# Varying an antibody Fv against a DUF2642 protein

The antibody covers a patch of a DUF2642 domain-containing protein from the Cyanobacteriota/Melainabacteria group, where a short helix lies beside strands and loops. The surface mixes charged and polar side chains with hydrophobic ones.

Target sequence: MSNVSKERLFLRQWVGERVLVVTVEHGNYSGILTNIVFDQGNRLIYIMLDDKQCLNFDQIIEITLSK

Starting Fv: VH: QVQLVQSGAEVKKPGASVKVSCKASGYTFTDYYMHWVRQAPGQGLEWMGNIDIEIDHEKYNEKFKGKATMTSDTSASTAYMELSSLRSDDTAVYYCARSSDMGGLSFAYWGQGTTVTVSS VL: DIVMTQSPSTLSASVGDRVTITCKASQSIFNTLAWYQQKPGKAPKLLISDASSLESGVPSRFSGSGSGTEFTLTISSLQPDDFATYFCQQDYKPPLTFGQGTKLEIK

The predicted pose of the binder on its target:
């Protein structure tokens, strides 16, 4: 049986899509989700927008699809 | 028990279209993505795309954009894939497949396959 | 697109042999790799997810290892039922891509 978390599965489907990311302390970022980076324990540690903007997952409050 | 039952084989002329169905049972249909995978005769597997049925959001392999259209009918627990403007190189077995986990991208459950043959 | 390259393309082996099939990804996919078995005229069957997690009902002679860009599927003692074609698949990100397949032929 797969042990991949829902957050991990959900975000991987969205690679290549435009997203809106809300972070702590009122951060708002928009861009194409291009990368998802995991640690050795398969924990998501950060994402990248537009192949350049890194956002630490522990700072993220919400990710939504946008057009 | 999870089952995916696909519509029967189709023989089509170039330029026609075909709509393959995949009826699901044994689970809550809207909880899982439905994927479509093709296999040309004697060849490997190609992922064509998927649909997140709960939010009606499709993701297509760029190779099949404009060729394939993926839809679902939640009242019938049935996913569909339509192929348009068929050519002879669209001849293949087409599988529906359900992910292992909700929102998953690997395939624990497969339909039996639908052979589409395009010949003049 | 992430290219998945399997080796060998064809493998002949005898019952009881230890068999290893390799899959390489063109970029790191961490551990997001699945292995499938396909017999002629049948749909693929999922054997392994997350590089090394054995699916329910799959014999323990099957195992998977690797992370990053290089992965292996091992059958520790080949049985007649293992004659099939094997595919790896990255499930890191769309478009989801498969290796070209390894045909395992029993001598």
């Amino acid at each position: 049986m797969s042990n991949v978390s829902k957050e991990r599965l959900f975000l991987r489907q969205w690679v290549g899509e435009r997203v809106l990311v809300v972070t702590v302390e009122h951060g708002n970022y928009s861009g194409i989700l291009t990368n998802i980076v995991f640690d050795q324990g398969n924990r998501l540690i950060y994402i990248m927008l537009d192949d350049k903007q890194c956002l630490n997952f522990d700072q993220i409050i919400e990710i939504t699809l946008s057009k | 028990q999870v089952q995916l039952v696909q519509s029967g084989a189709e023989v089509k002329k170039p330029g026609a279209s075909v709509k393959v169905s995949c009826k699901a049972s044994g689970y809550t249909f809207t909880d899982y993505y439905m994927h479509w995978v093709r296999q040309a005769p004697g060849q490997g597997l190609e992922w064509m795309g998927n649909i997140d049925i709960e939010i009606d959001h499709e993701k297509y392999n760029e190779k099949f954009k404009g060729k394939a259209t993926m839809t679902s009918d939640t009242s019938a627990s049935t996913a569909y894939m339509e192929l348009s403007s068929l050519r002879s190189d669209d001849t293949a077995v087409y599988y529906c497949a359900r992910s292992s986990d909700m929102g998953g991208l690997s395939f624990a459950y497969w339909g039996q396959g639908t052979t589409v043959t395009v010949s003049s | 697109d992430i290219v998945m390259t399997q080796s060998p393309s064809t493998l002949s082996a005898s019952v009881g042999d230890r068999v290893t099939i390799t899959c390489k990804a063109s970029q790191s996919i961490f551990n997001t790799l699945a292995w499938y078995q396909q017999k002629p005229g049948k749909a693929p069957k999922l054997l392994i997810s997350d590089a090394s997690s054995l699916e329910s009902g799959v014999p323990s002679r099957f195992s998977g290892s690797g992370s990053g860009t290089e992965f292996t599927l091992t059958i520790s003692s080949l049985q007649p039922d293992d004659f099939a074609t094997y595919f790896c698949q990255q499930d890191y990100k769309p478009p989801l891509t498969f290796g070209q397949g390894t045909k395992l032929e029993i001598k």

All structures and changes in binding described here are predictions, not measurements. Numbering is sequential along each chain. Each mutant is compared with the parent sequence, meaning the best design so far.

At the start, the heavy chain meets target L9, R12, Q13, V15, E17 and L65. The light chain shares target R12, Q13 and V15 and extends to R8, I36, V37, F38 and N42.

## Light-chain Y92K

Light-chain Y92K: a far worse binder, by prediction. The tyrosine rests against target F38 and hydrogen-bonds to the I36 backbone. The lysine mutant cannot be placed reliably on the target, suggesting that a flexible, charged side chain is a poor substitute for the ring.

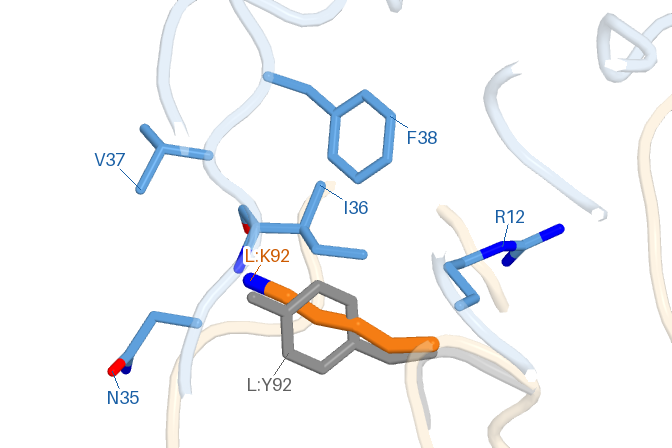
Light-chain Y92K, overlaid on the parent's pose near target I36 and F38, with the old side chain gray, the new one orange and target residues blue. These views use one predicted model apiece and draw its polar contacts as dashes; the text counts only contacts that most of the models share.

## Heavy-chain Y33L, light-chain N31L and E55D

Predicted engagement of the target by this mutant intensifies. Heavy-chain L33 keeps the tyrosine's contact with target Q13 and adds F10, a natural hydrophobic partner. Light-chain L31 still meets target N42 but gives up hydrogen bonds to it and R8, while light-chain position 55 holds no lasting contact either way. No mutation can be credited alone, and all three enter the parent sequence.

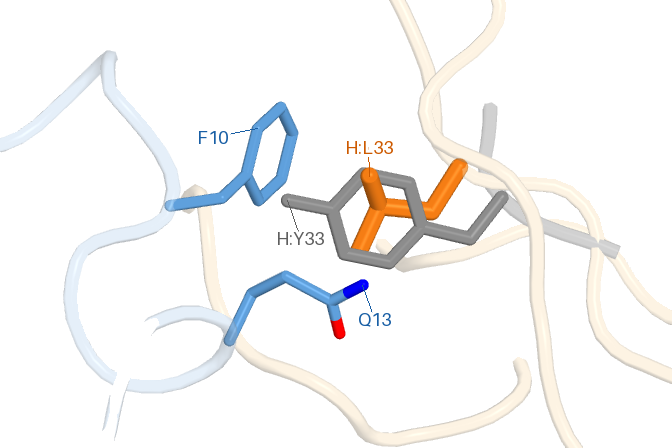
Heavy-chain Y33L beside target F10 and Q13.

## Light-chain L31H

Light-chain L31H is likely a large improvement. Histidine keeps the contact with target N42 and adds F38, perhaps because a flat, polar ring suits both an amide and an aromatic neighbor. Light-chain T32 also reaches target F38, and heavy-chain S99 reaches target F10. The mutation is carried forward.

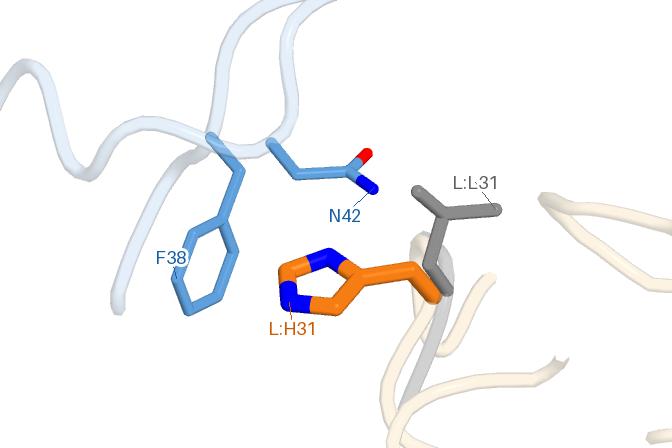
Light-chain L31H beside target F38 and N42.

## Light-chain F30I

Light-chain F30I: a much weaker predicted binder. Phenylalanine lies against target V37 and F38, whereas isoleucine yields no dependable model of the complex. Hydrophobicity alone appears insufficient here, and the parent sequence stays.

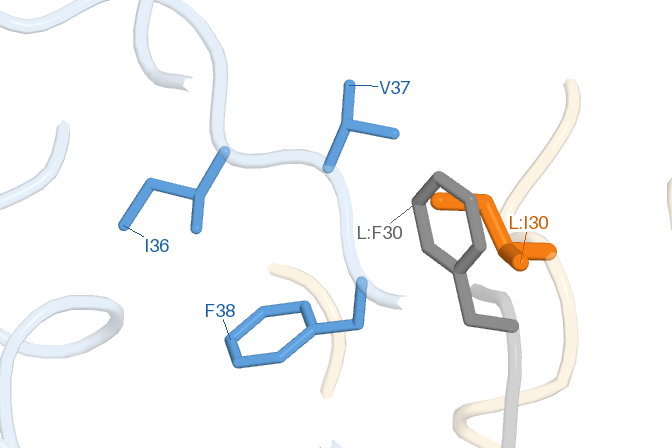
Light-chain F30I near target V37 and F38.

## Heavy-chain D52N and M102R, light-chain F30Y

Modelled engagement wanes sharply with these mutations. Heavy-chain N52 lacks the charge that paired aspartate with target K6, although heavy-chain D31 takes over that bridge. Heavy-chain R102 loses a faint contact with target L9, and heavy-chain H57 lets go of target E17. Light-chain Y30 retains target V37 and F38, so the contacts do not show whether its hydroxyl matters. None is kept.

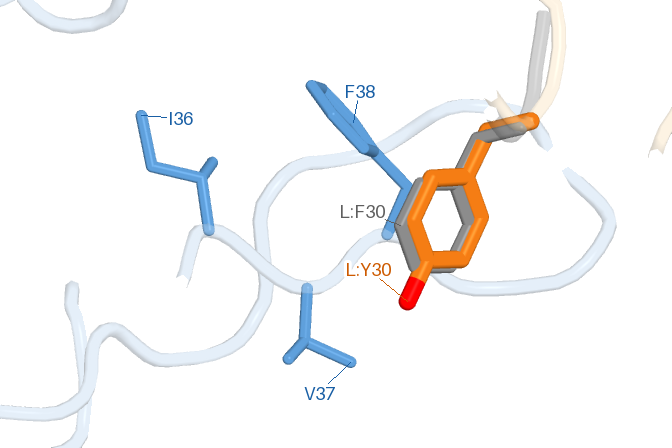
Light-chain F30Y near target V37 and F38.

## Heavy-chain S100G, G103A and L105T

This trio is likely a major setback. Heavy-chain L105 leans on target R12 and Q13, but the shorter threonine only grazes R12. Heavy-chain positions 100 and 103 make marginal contact at most, before or after. Light-chain D91 also loses its backbone hydrogen bond to target R12, so a looser fit around the helix may be responsible. The parent sequence stands.

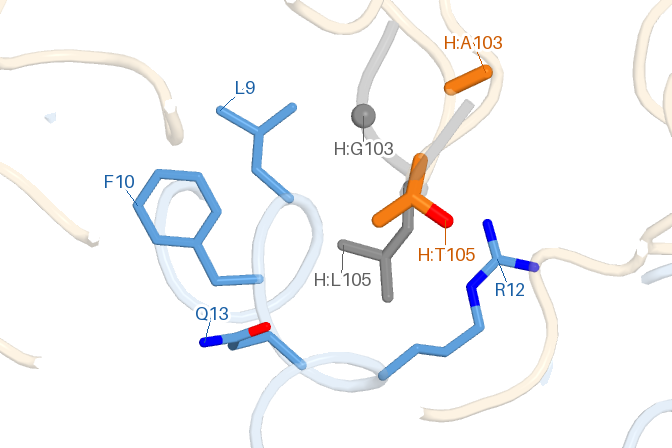
Heavy-chain L105T and G103A near target L9, F10, R12 and Q13.

## Heavy-chain D31M

Heavy-chain D31M: essentially no change in predicted binding. Aspartate and methionine both merely brush target K6 and F10, which may be why such different chemistry is tolerated. The parent sequence keeps aspartate.

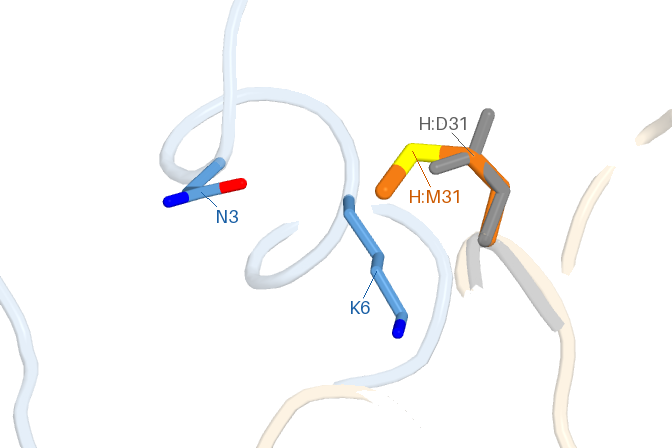
Heavy-chain D31M near target N3 and K6.

## Heavy-chain L33Y, light-chain F30G and H31N

Engagement by this mutant is predicted to fall steeply, and no trustworthy bound arrangement emerges. In the parent sequence, heavy-chain L33 meets target F10 and Q13, while light-chain F30 and H31 cover target V37, F38 and N42. Removing both rings beside F38 is a plausible cause, though the effects cannot be separated. The mutant is dropped.

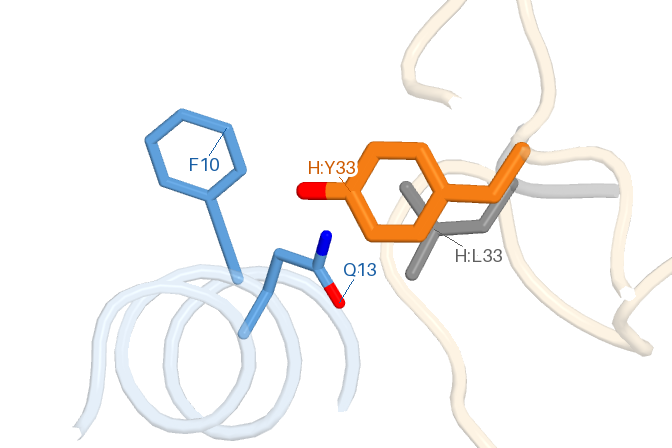
Heavy-chain L33Y beside target F10 and Q13.

## Heavy-chain K59R and D101E

This pair is likely an improvement. Like lysine, heavy-chain R59 forms a salt bridge with target E17 and a hydrogen bond to the V15 backbone. It also bonds to the target Q13 backbone, plausibly because its broad guanidinium group can serve several acceptors.

Heavy-chain E101 loses a faint contact with target L9, heavy-chain M102 replaces S99 against target F10, and light-chain T32 leaves target F38. Neither mutation is tested alone, and both join the parent sequence.

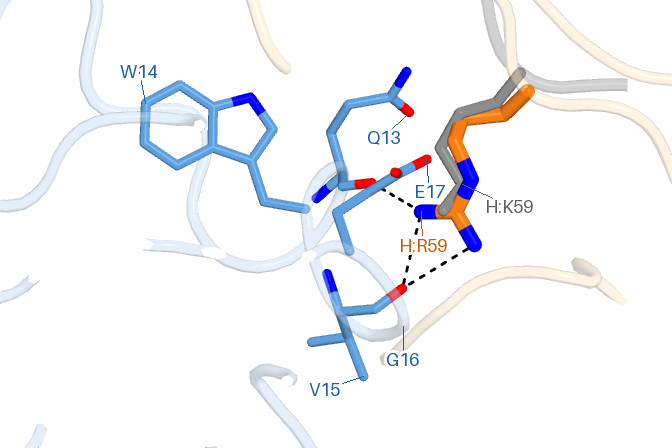
Heavy-chain K59R beside target Q13, V15 and E17.

## Heavy-chain E58N, R59Y and M102F

These three together: a far worse predicted binder. Heavy-chain Y59 touches target Q13 but forfeits arginine's salt bridge and backbone bonds. Heavy-chain F102 loses methionine's hold on target E7 and F10, while heavy-chain N58 gains only a glancing contact with target Q13. Either loss could matter, and the parent sequence is unchanged.

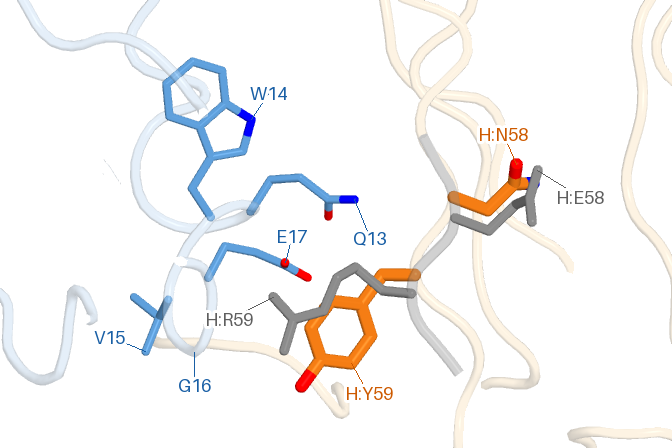
Heavy-chain R59Y and E58N near target Q13, V15 and E17.

## Light-chain T32S, Y92E and P94V

Computed engagement drops greatly for this mutant, whose position on the target is uncertain. In the parent sequence, light-chain T32 meets target R12, and light-chain P94 meets target Q13. Light-chain Y92 covers target I36 and F38, hydrophobic residues that probably suit glutamate no better than lysine. The mutations are discarded.

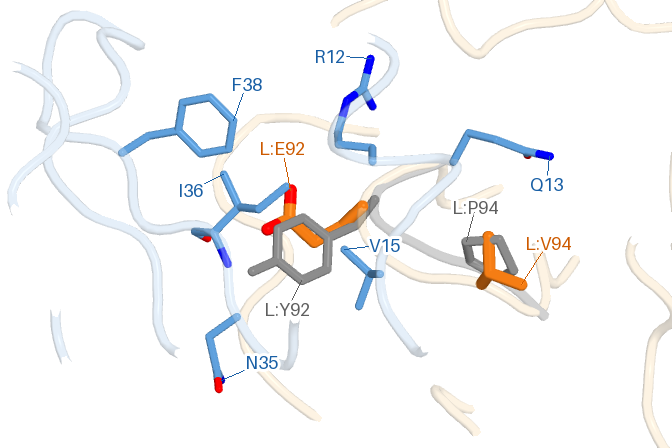
Light-chain Y92E and P94V, overlaid on the parent's pose near target Q13, I36 and F38.

## Heavy-chain N50Y, R59K and M102L

This combination is likely a severe setback. Heavy-chain K59 keeps the bridge to target E17 but not the backbone bonds, and heavy-chain position 102 shifts from target E7 and F10 to R8. Heavy-chain Y50 bonds to the backbone of target Q13, the residue asparagine also engages. Heavy-chain L33, D52 and H57 all lose contacts, hinting at a wider disturbance. Nothing is carried forward.

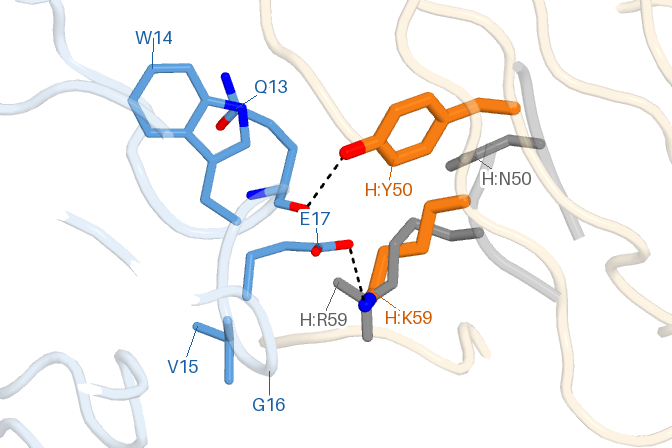
Heavy-chain R59K and N50Y near target Q13, V15 and E17.

## Heavy-chain H57L, light-chain D91W and Y92L

This triple mutant: a much poorer predicted binder, with no credible placement. Tryptophan cannot reproduce the salt bridge from light-chain D91 to target R12. Nor can leucine side chains supply the hydrogen bonds from heavy-chain H57 to target E17 or from light-chain Y92 to target I36. Lost polar pairing may explain the result, and the parent sequence remains.

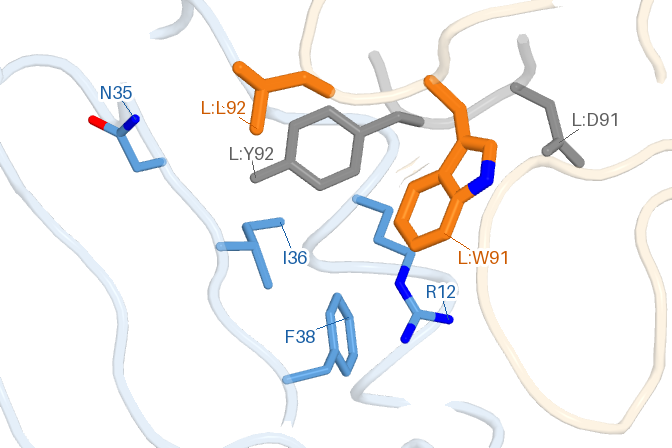
Light-chain Y92L and D91W near target R12, I36 and F38.

## Heavy-chain D52G

Engagement by the heavy-chain D52G mutant is expected to wane. In the current parent sequence, aspartate forms a salt bridge with target R8 and sits against F10. Glycine does neither. Heavy-chain I55 picks up target F10 and heavy-chain H57 replaces L105 at target Q13, apparently without making up the loss. Aspartate stays.

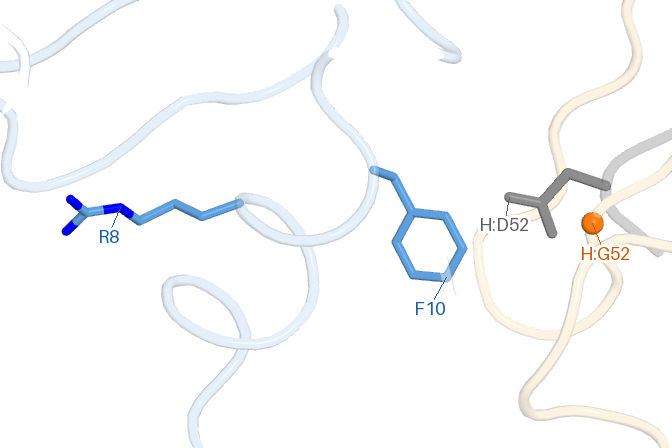
Heavy-chain D52G near target R8 and F10.

## Light-chain H31L, T32Y and K93I

This set is likely a setback. Light-chain L31 cannot form the hydrogen bond that histidine now makes to target N42, while light-chain I93 preserves contact with target V15. Light-chain Y32 keeps target R12 and adds F38, but light-chain Y92 stops resting on target I36 and F38, so the tyrosines may compete for space. The set is not retained.

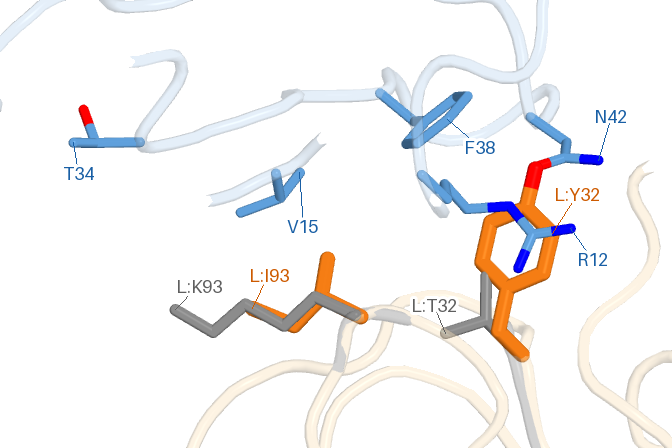
Light-chain K93I and T32Y near target R12, V15 and F38.

## Heavy-chain L105Q, light-chain H31L

This pair: a far weaker binder, as modelled. Heavy-chain Q105 still meets target R12 and Q13, while light-chain L31 again lacks the hydrogen bond to target N42. Heavy-chain D52 also loses its bridge to target R8, and heavy-chain M102 leaves target F10. The local contacts do not fully explain so large a drop. Neither mutation is kept.

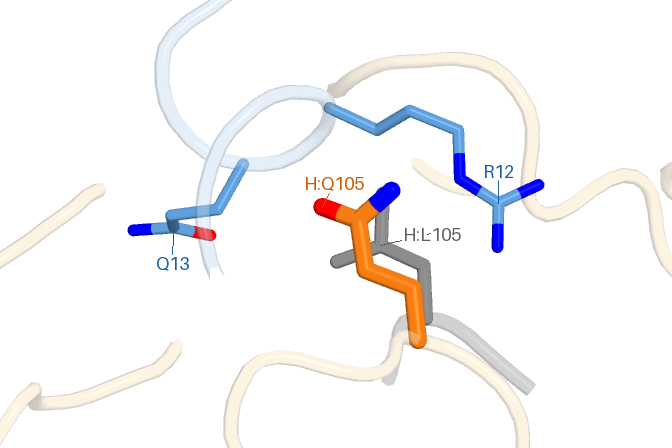
Heavy-chain L105Q beside target R12 and Q13.

## Heavy-chain D52Q and R59K, light-chain F30G

Predicted engagement by this mutant declines sharply. Heavy-chain Q52 trades the salt bridge with target R8 for a hydrogen bond to W14, and heavy-chain K59 loses the bond to the target Q13 backbone. Light-chain G30 vacates target V37 and F38, while light-chain T32 and Y92 also shed contacts, suggesting that phenylalanine supports its neighbors. The parent sequence is retained.

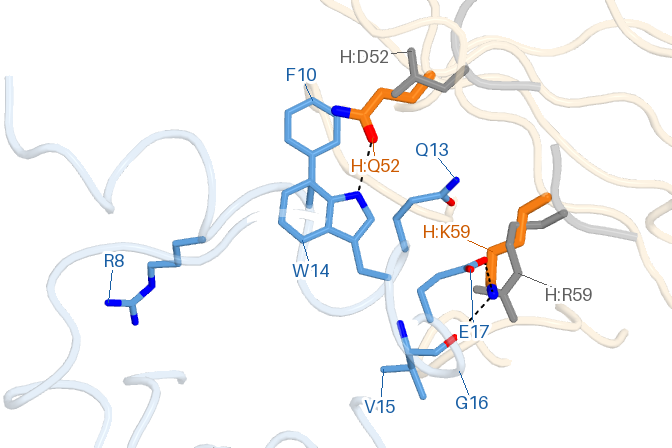
Heavy-chain R59K and D52Q near target R8, Q13, W14 and E17.

## The resulting Fv and the target's preferences

The best design overall carries heavy-chain Y33L, K59R and D101E with light-chain N31H and E55D. It is predicted to bind far better than the start, and its interface is modelled with confidence.

Final Fv: VH: QVQLVQSGAEVKKPGASVKVSCKASGYTFTDYLMHWVRQAPGQGLEWMGNIDIEIDHERYNEKFKGKATMTSDTSASTAYMELSSLRSDDTAVYYCARSSEMGGLSFAYWGQGTTVTVSS VL: DIVMTQSPSTLSASVGDRVTITCKASQSIFHTLAWYQQKPGKAPKLLISDASSLDSGVPSRFSGSGSGTEFTLTISSLQPDDFATYFCQQDYKPPLTFGQGTKLEIK

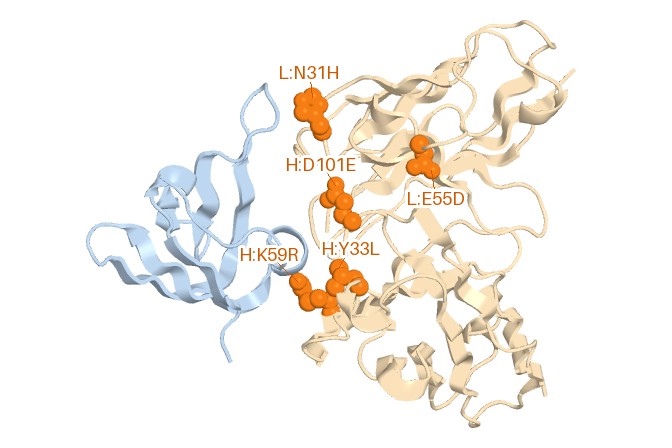
The final complex, with the target pale blue, the Fv pale orange and side chains that differ from the start as orange spheres.

Over target I36, V37, F38 and N42, the predictions favor light-chain rings: F30, H31 and Y92. Each is supported by a single-mutation comparison, in which isoleucine, leucine and lysine, respectively, fare far worse.

Elsewhere they favor complementary charges, with heavy-chain D52 facing target R8, light-chain D91 facing target R12, and heavy-chain R59 facing target E17 and the nearby backbone. Heavy-chain N50 and H57 add hydrogen bonds to target Q13 and E17, while nonpolar heavy-chain L33, M102 and L105 cover target F10, R12 and Q13. Of these binder positions, only D52 is varied alone, so the others are less certain.

The predictions argue against removing the rings around target F38, neutralizing the salt bridges, or making heavy-chain position 105 polar. Heavy-chain position 31, at the rim, appears more forgiving.